Antibody mutations at a charged site on a nitrile hydratase beta subunit domain

This site mixes acidic and basic side chains with exposed backbone and small hydrophobic patches, so a binder must cover greasy surface while finding partners for the polar groups it takes out of water. The target is a nitrile hydratase beta subunit domain-containing protein from Mycobacteriales, and the binder is an antibody Fv.

Target sequence: MTQYKYAIGDRVTVRDGTSLFHTRTQAFTRGKTGVVVEYRPEWVIPEDEAWGRDTPERGGRLEPFYVVRFRQKDLWPNYTGFDIDTLETEFSEHWLEPAKEEQA

Starting design: VH: QVQLVQSGAEVKKPGASVKVSCKASGYTFTRYNIHWVRQAPGQGLEWMGRINPSVDDTKYAPRLQDRVTMTRDTSTSTVYMELSSLRSEDTAVYYCARSGPTGLDYWGQGTTVTVSS VL: DVVMTQSPLSLPVTLGQPASISCKSSQSVVLSKSLKFLNWFQQRPGQSPRRLIYEASFRDSGVPDRFSGSGSGTDFTLKISRVEAEDVGVYYCMQHFQRPYTFGQGTRLEIK

Computed backbone of the complex, before any changes:
Amino acid sequence: MTQYKYAIGDRVTVRDGTSLFHTRTQAFTRGKTGVVVEYRPEWVIPEDEAWGRDTPERGGRLEPFYVVRFRQKDLWPNYTGFDIDTLETEFSEHWLEPAKEEQA
Amino acid sequence: QVQLVQSGAEVKKPGASVKVSCKASGYTFTRYNIHWVRQAPGQGLEWMGRINPSVDDTKYAPRLQDRVTMTRDTSTSTVYMELSSLRSEDTAVYYCARSGPTGLDYWGQGTTVTVSS
Amino acid sequence: DVVMTQSPLSLPVTLGQPASISCKSSQSVVLSKSLKFLNWFQQRPGQSPRRLIYEASFRDSGVPDRFSGSGSGTDFTLKISRVEAEDVGVYYCMQHFQRPYTFGQGTRLEIK
Repeated sequence: MTQYKYAIGDRVTVRDGTSLFHTRTQAFTRGKTGVVVEYRPEWVIPEDEAWGRDTPERGGRLEPFYVVRFRQKDLWPNYTGFDIDTLETEFSEHWLEPAKEEQA
Repeated sequence: QVQLVQSGAEVKKPGASVKVSCKASGYTFTRYNIHWVRQAPGQGLEWMGRINPSVDDTKYAPRLQDRVTMTRDTSTSTVYMELSSLRSEDTAVYYCARSGPTGLDYWGQGTTVTVSS
Repeated sequence: DVVMTQSPLSLPVTLGQPASISCKSSQSVVLSKSLKFLNWFQQRPGQSPRRLIYEASFRDSGVPDRFSGSGSGTDFTLKISRVEAEDVGVYYCMQHFQRPYTFGQGTRLEIK
């Protein structure tokens, strides 16, 4: 059974470091905090897939993937839509860290 | 449908321990945190802690962290809360509750624990 | 710890009249600008808590529309537009912004 470090409802922050492969995730999410709302199956991480390591046999690292929900107002400094508008996108586990308030 | 079913009432003496169970059904057990909240007679609600049942990760309220232990058995979809070194002040109804994306969405029926000499 | 303060603590209401309950937090329980980590619960006599409102203003499934929530930052309000006999109980706000999660003291609603 896949072990997921984060549970549904956990707050997580997208890492904003050089170790993140931002070409495989949208740059506007880096450093932003959202809520885990769903899981996806383990997949080879995009970093390895981009270098042709697209299966474990070819050296691809498997990680759990998460659907993280953000408020669009929190993502865009000049957002003109409704306050309740959300955006959900997927991250492999190593792209996420616990939100600061969750660490208390 | 989501259900949390707790073990029955307990009577304990000061200094003993109690272990309350919470069996989950109607959802994927390992996907959601389970929290424990207690309520002394005529009093409000006090959060005790939570467990992530996927990776056996726990966080406890600082007031209780020396005496509380939360565990799980994924094969039976059951969470356990054990409170040690019981005092009369620990007399309360103990609830388990599931957290979803928006907070504590489902609650168990409660387990009365009475600590008396 | 985030302290949640409810007022009033005792709320006698005539059937059919509105009721309003205030909940104030010692610090913001809103992430960034919009995610509100605030639940309202109802506890009827002899029962477990039942969630009424999540994210300060959204009714949970099966909750009558006479219940509404509002507020942001540190100030939140639960309103009942027309109190019914079945509304007797204790109402709690809870923050889940940071650990430990904390509840207000409770507001006991009674029919006078």

All structures and effects on binding here come from a model, with nothing measured at the bench. Numbering runs sequentially along each chain and follows no antibody scheme. Binder residues are marked heavy or light, and each mutant is compared with the template, the best design so far.

What follows from G to L at heavy position 100, together with T to A at heavy position 102? The glycine only grazes target I8 and G9, and the threonine has no lasting contact.

Prediction: Predicted affinity decreases sharply, and the template stays. The model finds no reliable placement for the mutant. Leucine may be too bulky, or the loop may need glycine's flexibility, but neither mutation is tested alone.

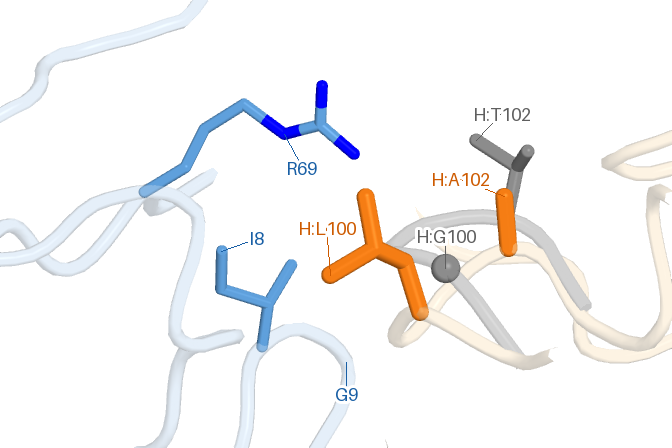
Heavy G to L at 100 and T to A at 102, overlaid on the template's pose near target I8, G9 and R69, with old side chains gray, new ones orange and target residues blue. Only one of the repeated predictions is pictured each time, with dashes for its possible hydrogen bonds; the description keeps to bonds found in a majority of the models.

What does R to I at heavy position 31 do? The arginine rests against target Y39, and its backbone hydrogen-bonds to Y39 and to the backbone of target I8.

Prediction: The mutant scores far below the template and is dropped. Its binding geometry is uncertain. Isoleucine branches close to the main chain, which may disturb those backbone bonds.

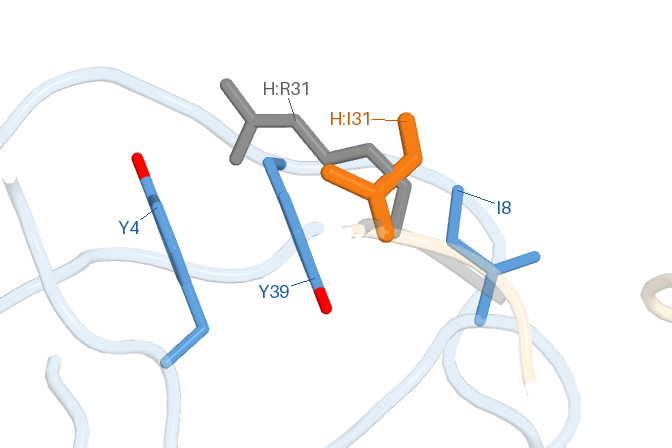
Heavy R to I at 31, with target Y4, I8 and Y39.

How does R to E at heavy position 31 fare, reversing the charge beside target I8 and Y39?

Prediction: This is predicted to be very harmful, so arginine stays. No dependable complex emerges. Glutamate may offer the tyrosine ring a poorer surface, and its charge may be unwelcome here.

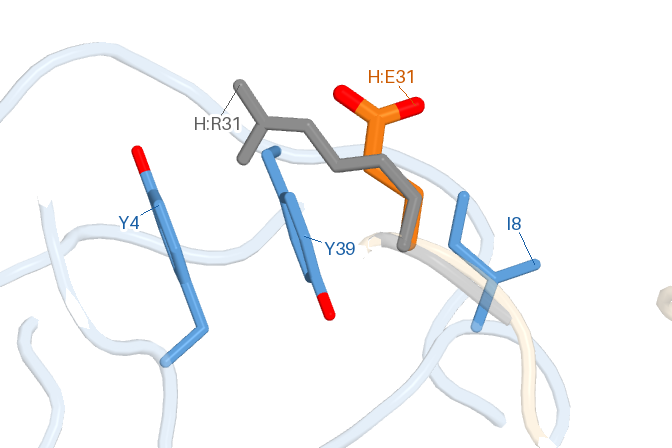
Heavy R to E at 31, overlaid on the template's pose near target Y4, I8 and Y39.

What happens when N to Y at heavy position 52 accompanies F to N at light position 97? The asparagine hydrogen-bonds to the backbone of target K5. The phenylalanine touches target E101 and bonds through its backbone to target R11.

Prediction: Predicted affinity is much lower, and both mutations are discarded. The new contacts cannot be assigned. Tyrosine may crowd a short polar contact while asparagine gives up packing surface, but their effects cannot be separated.

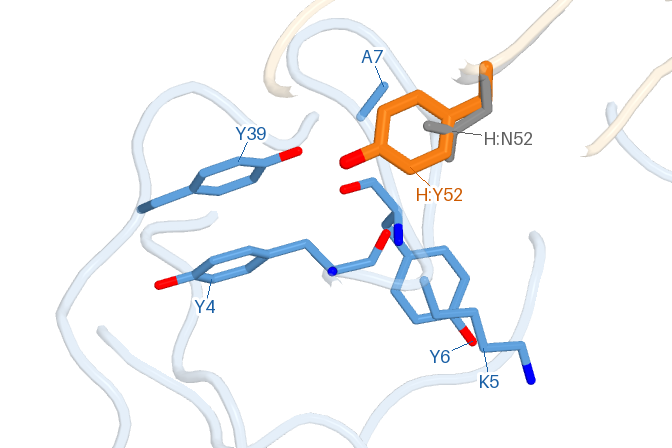
Heavy N to Y at 52, overlaid on the template's pose near target Y4, K5, Y6, A7 and Y39.

What is the effect of E to Y at light position 55, where glutamate forms a salt bridge with target R71?

Prediction: The mutation is expected to reduce affinity greatly and is not kept. The model cannot settle on an orientation. Loss of the charge pair is the likely cause.

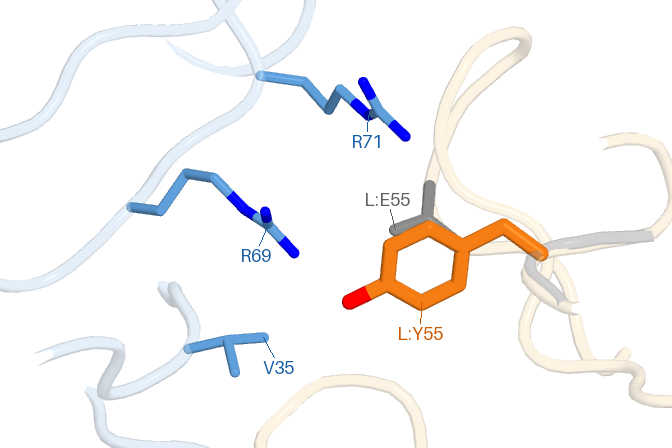
Light E to Y at 55, overlaid on the template's pose near target V35, R69 and R71.

How does K to V at light position 33 compare? The lysine lies against target K73, and its backbone hydrogen-bonds to target D74.

Prediction: The mutation is predicted to be harmless, with no clear gain, so the template stands. Valine keeps both contacts and also presses against D74. The backbone probably matters more here than the charge.

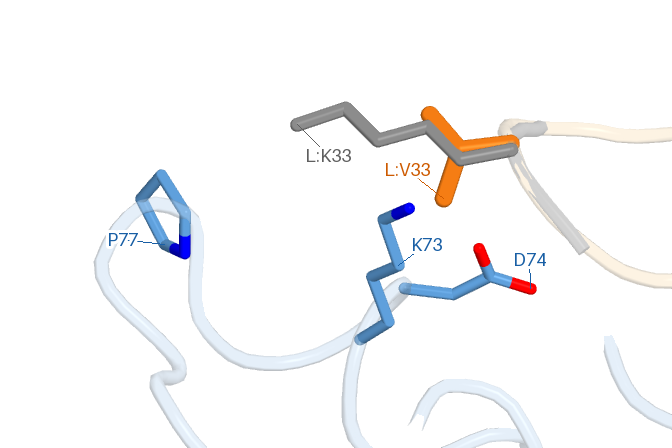
Light K to V at 33, with target K73, D74 and P77.

What comes of R to H at heavy position 31 combined with L to E at light position 31? The arginine contacts target I8 and Y39, and the leucine touches target T33.

Prediction: Predicted affinity increases, and both mutations enter the template. Histidine keeps the backbone bond to I8 and the packing against Y39, though the hydrogen bond to Y39 is absent from this model. Glutamate still touches T33 and forms a salt bridge with target R11, despite lying near the acidic target E101. Light F97 also gains contact with R11. The bridge may help, and histidine's flat ring may stand in for arginine better than isoleucine or glutamate can, but the credit belongs to the pair.

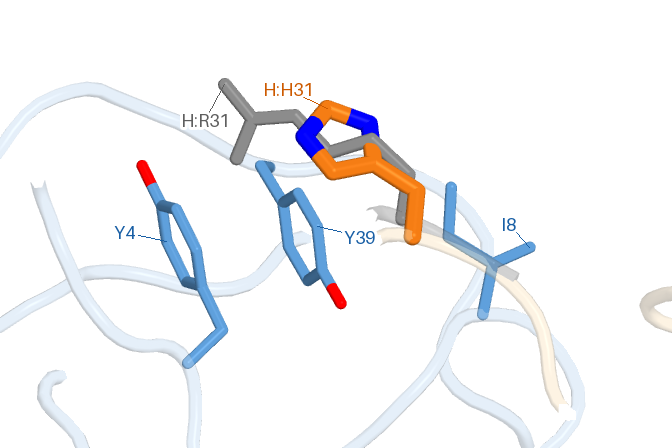
Heavy R to H at 31, with target Y4, I8 and Y39.

What does S to G at light position 32 change? The serine sits against target D74.

Prediction: The mutant scores above the template and replaces it. Glycine hardly reaches D74, while light S34 loses its hydrogen bond to D74 and settles against target D83. Added backbone freedom may let the loop seat itself better.

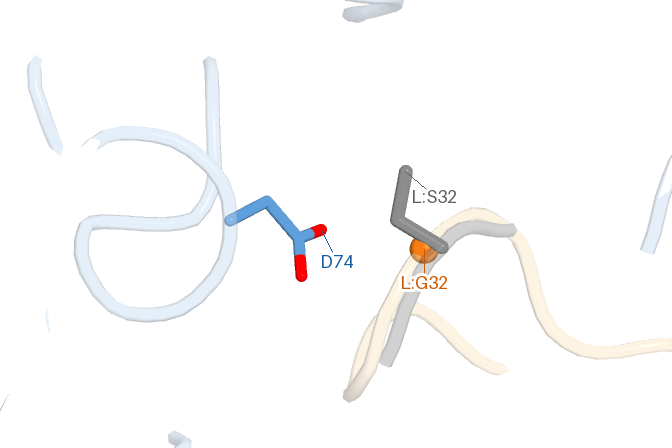
Light S to G at 32, with target D74.

How does N to I at heavy position 33 fare, given that asparagine hydrogen-bonds to target D10?

Prediction: Predicted affinity decreases steeply, so asparagine remains. There is no trustworthy structure to inspect, but the isoleucine side chain cannot donate a hydrogen bond and may leave the carboxylate without a partner.

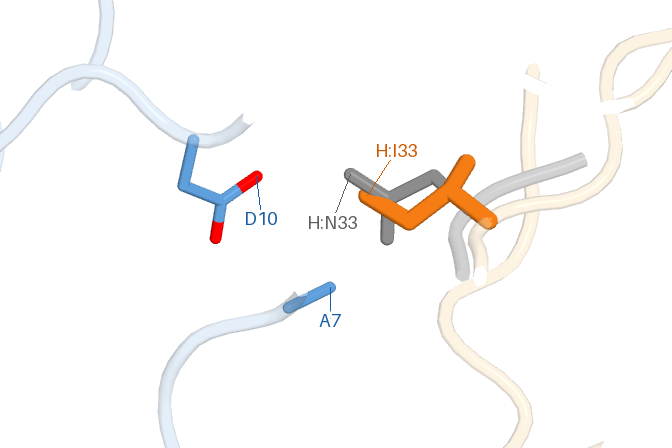
Heavy N to I at 33, with target A7 and D10.

What about E to K at light position 55, the salt-bridge partner of target R71?

Prediction: The mutant scores far below the template and is set aside. Its placement is unresolved. Lysine probably repels R71, and together with the tyrosine result this suggests a need for negative charge.

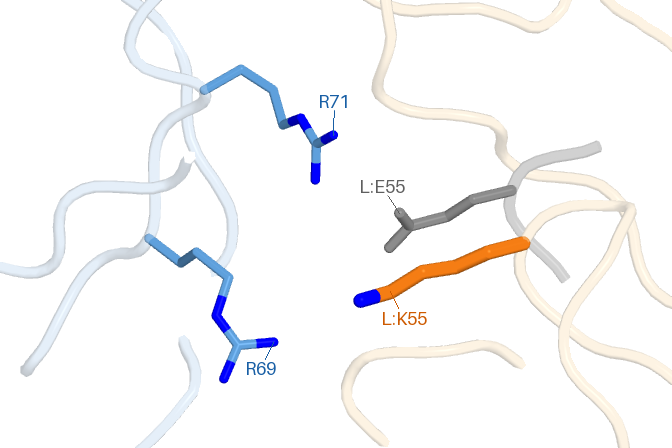
Light E to K at 55, with target R69 and R71.

What results from S to D at heavy position 54? The serine hydrogen-bonds to the backbone of target Y4.

Prediction: Predicted affinity is lower, and serine stays. Aspartate still bonds to Y4, but two contacts of the current template disappear: the backbone bond from heavy H31 to target Y39, and the packing of light S34 against target D83. The larger, charged side chain may shift the whole antibody a little.

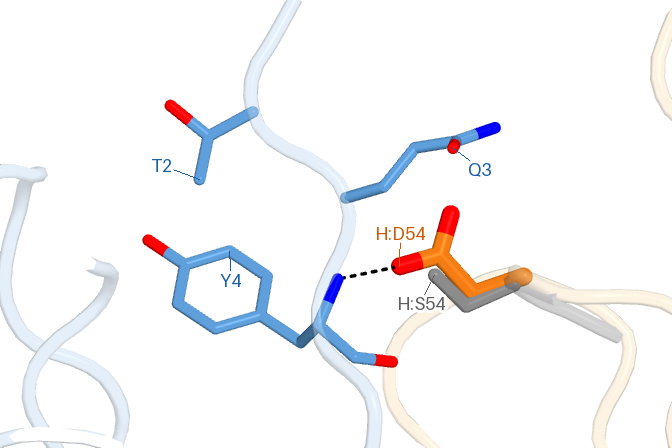
Heavy S to D at 54, with target T2, Q3 and Y4.

How does F to L at light position 37 compare? The ring lies against target R11 and V35.

Prediction: This mutation is expected to enhance affinity and joins the template. Leucine keeps only the R11 contact, and light F97 stops packing against R11. However, the backbones of light S34 and H96 gain hydrogen bonds to target R71 and R11, respectively, and light R99 bonds to the backbone of target A104. A smaller side chain may let the neighboring loops approach more closely.

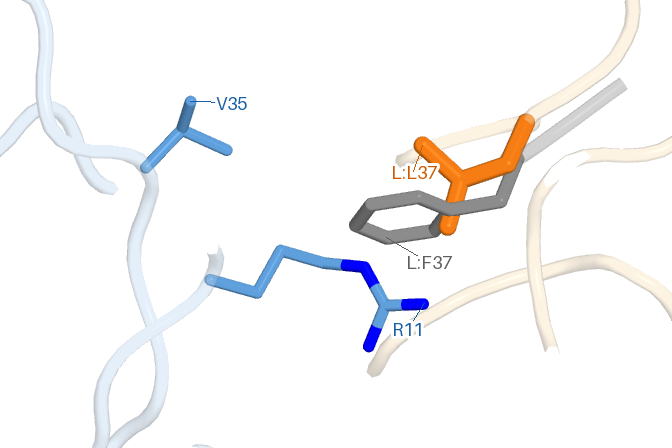
Light F to L at 37, with target R11 and V35.

What does Y to V at heavy position 32 do, where tyrosine leans on target I8?

Prediction: The mutation is predicted to be harmful and is left out. Valine loses the I8 contact and merely brushes target A7, probably because it is too short.

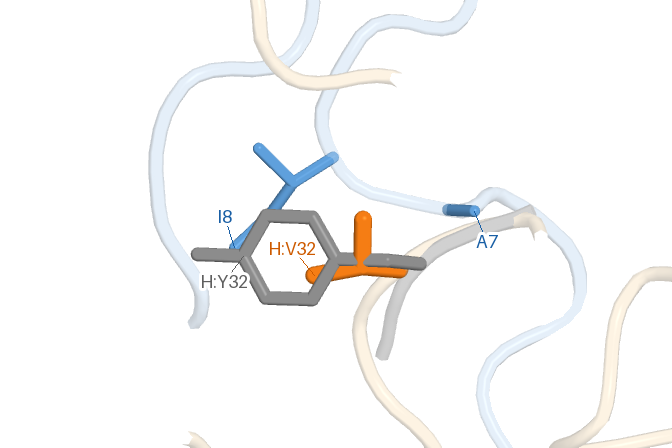
Heavy Y to V at 32, with target A7 and I8.

What follows from S to F at heavy position 99? The serine makes only glancing contact with target I8.

Prediction: Predicted affinity is about unchanged, and the template is retained. Phenylalanine covers target G9, while heavy P101 loses contact with target V37. The gain and loss may cancel.

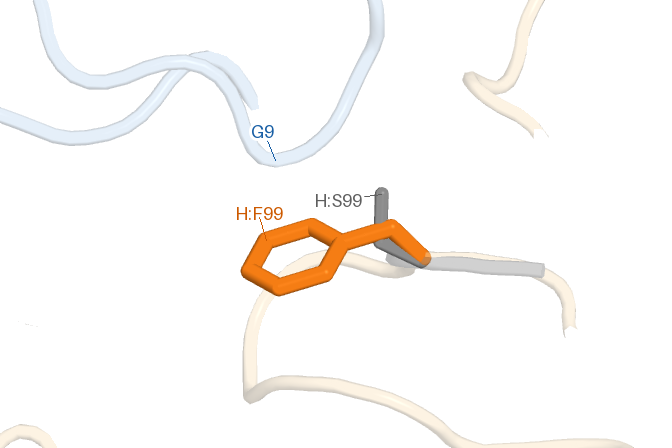
Heavy S to F at 99, with target G9.

What happens with Y to I at heavy position 32 plus S to D at heavy position 99? The tyrosine packs against target I8, which the serine just skims.

Prediction: Predicted affinity is far lower, and neither mutation is kept. Isoleucine scarcely meets target A7 and I8, aspartate lies near the like charge of target D10, and light S34 loses its backbone bond to target R71. Lost packing and repulsion may both contribute, though neither mutation is isolated.

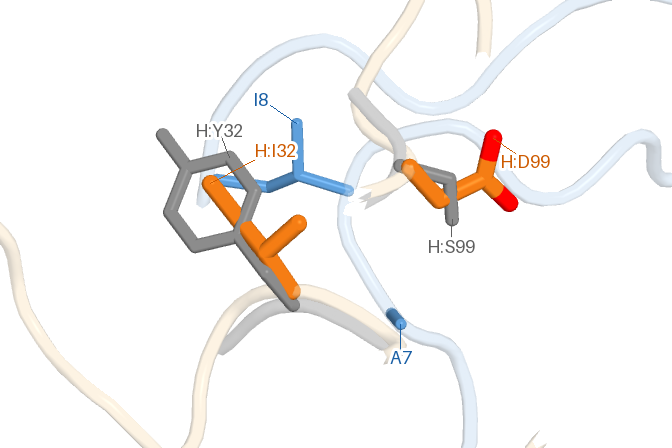
Heavy Y to I at 32 and S to D at 99, with target A7 and I8.

The best design overall carries R to H at heavy position 31, along with L to E at light position 31, S to G at light position 32 and F to L at light position 37. Its predicted affinity is far higher than that of the start, and its interface is modelled with confidence.

Final design: VH: QVQLVQSGAEVKKPGASVKVSCKASGYTFTHYNIHWVRQAPGQGLEWMGRINPSVDDTKYAPRLQDRVTMTRDTSTSTVYMELSSLRSEDTAVYYCARSGPTGLDYWGQGTTVTVSS VL: DVVMTQSPLSLPVTLGQPASISCKSSQSVVEGKSLKLLNWFQQRPGQSPRRLIYEASFRDSGVPDRFSGSGSGTDFTLKISRVEAEDVGVYYCMQHFQRPYTFGQGTRLEIK

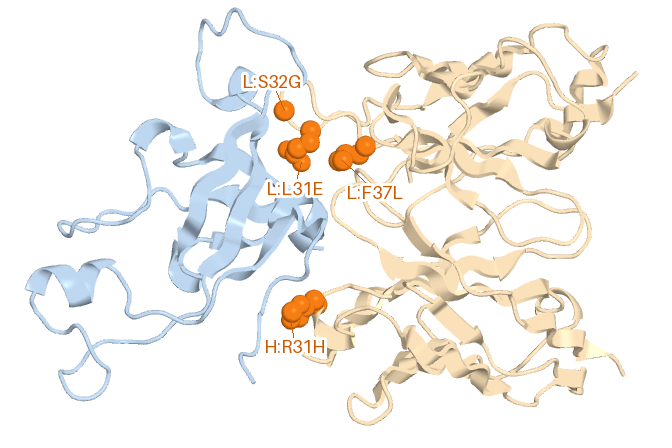
The final complex, with the target pale blue, the binder pale orange and side chains that differ from the start as orange spheres.

On the heavy chain, the predictions favor histidine or arginine at 31 against target Y39, tyrosine at 32 over target I8, and a hydrogen-bond donor at 33 for target D10. Serine at 54 suits the target's exposed backbone. Heavy N52, G100 and T102, like light F97, seem worth preserving, though the evidence comes only from paired mutations.

On the light chain, they favor an acid at 55 for target R71 and probably another at 31 for target R11, with glycine at 32 and leucine at 37. Light 33 tolerates valine, as heavy 99 does phenylalanine. The changes to avoid are isoleucine or glutamate at heavy 31, short branched side chains at heavy 32 and 33, aspartate at heavy 54 and possibly 99, and loss of the negative charge at light 55.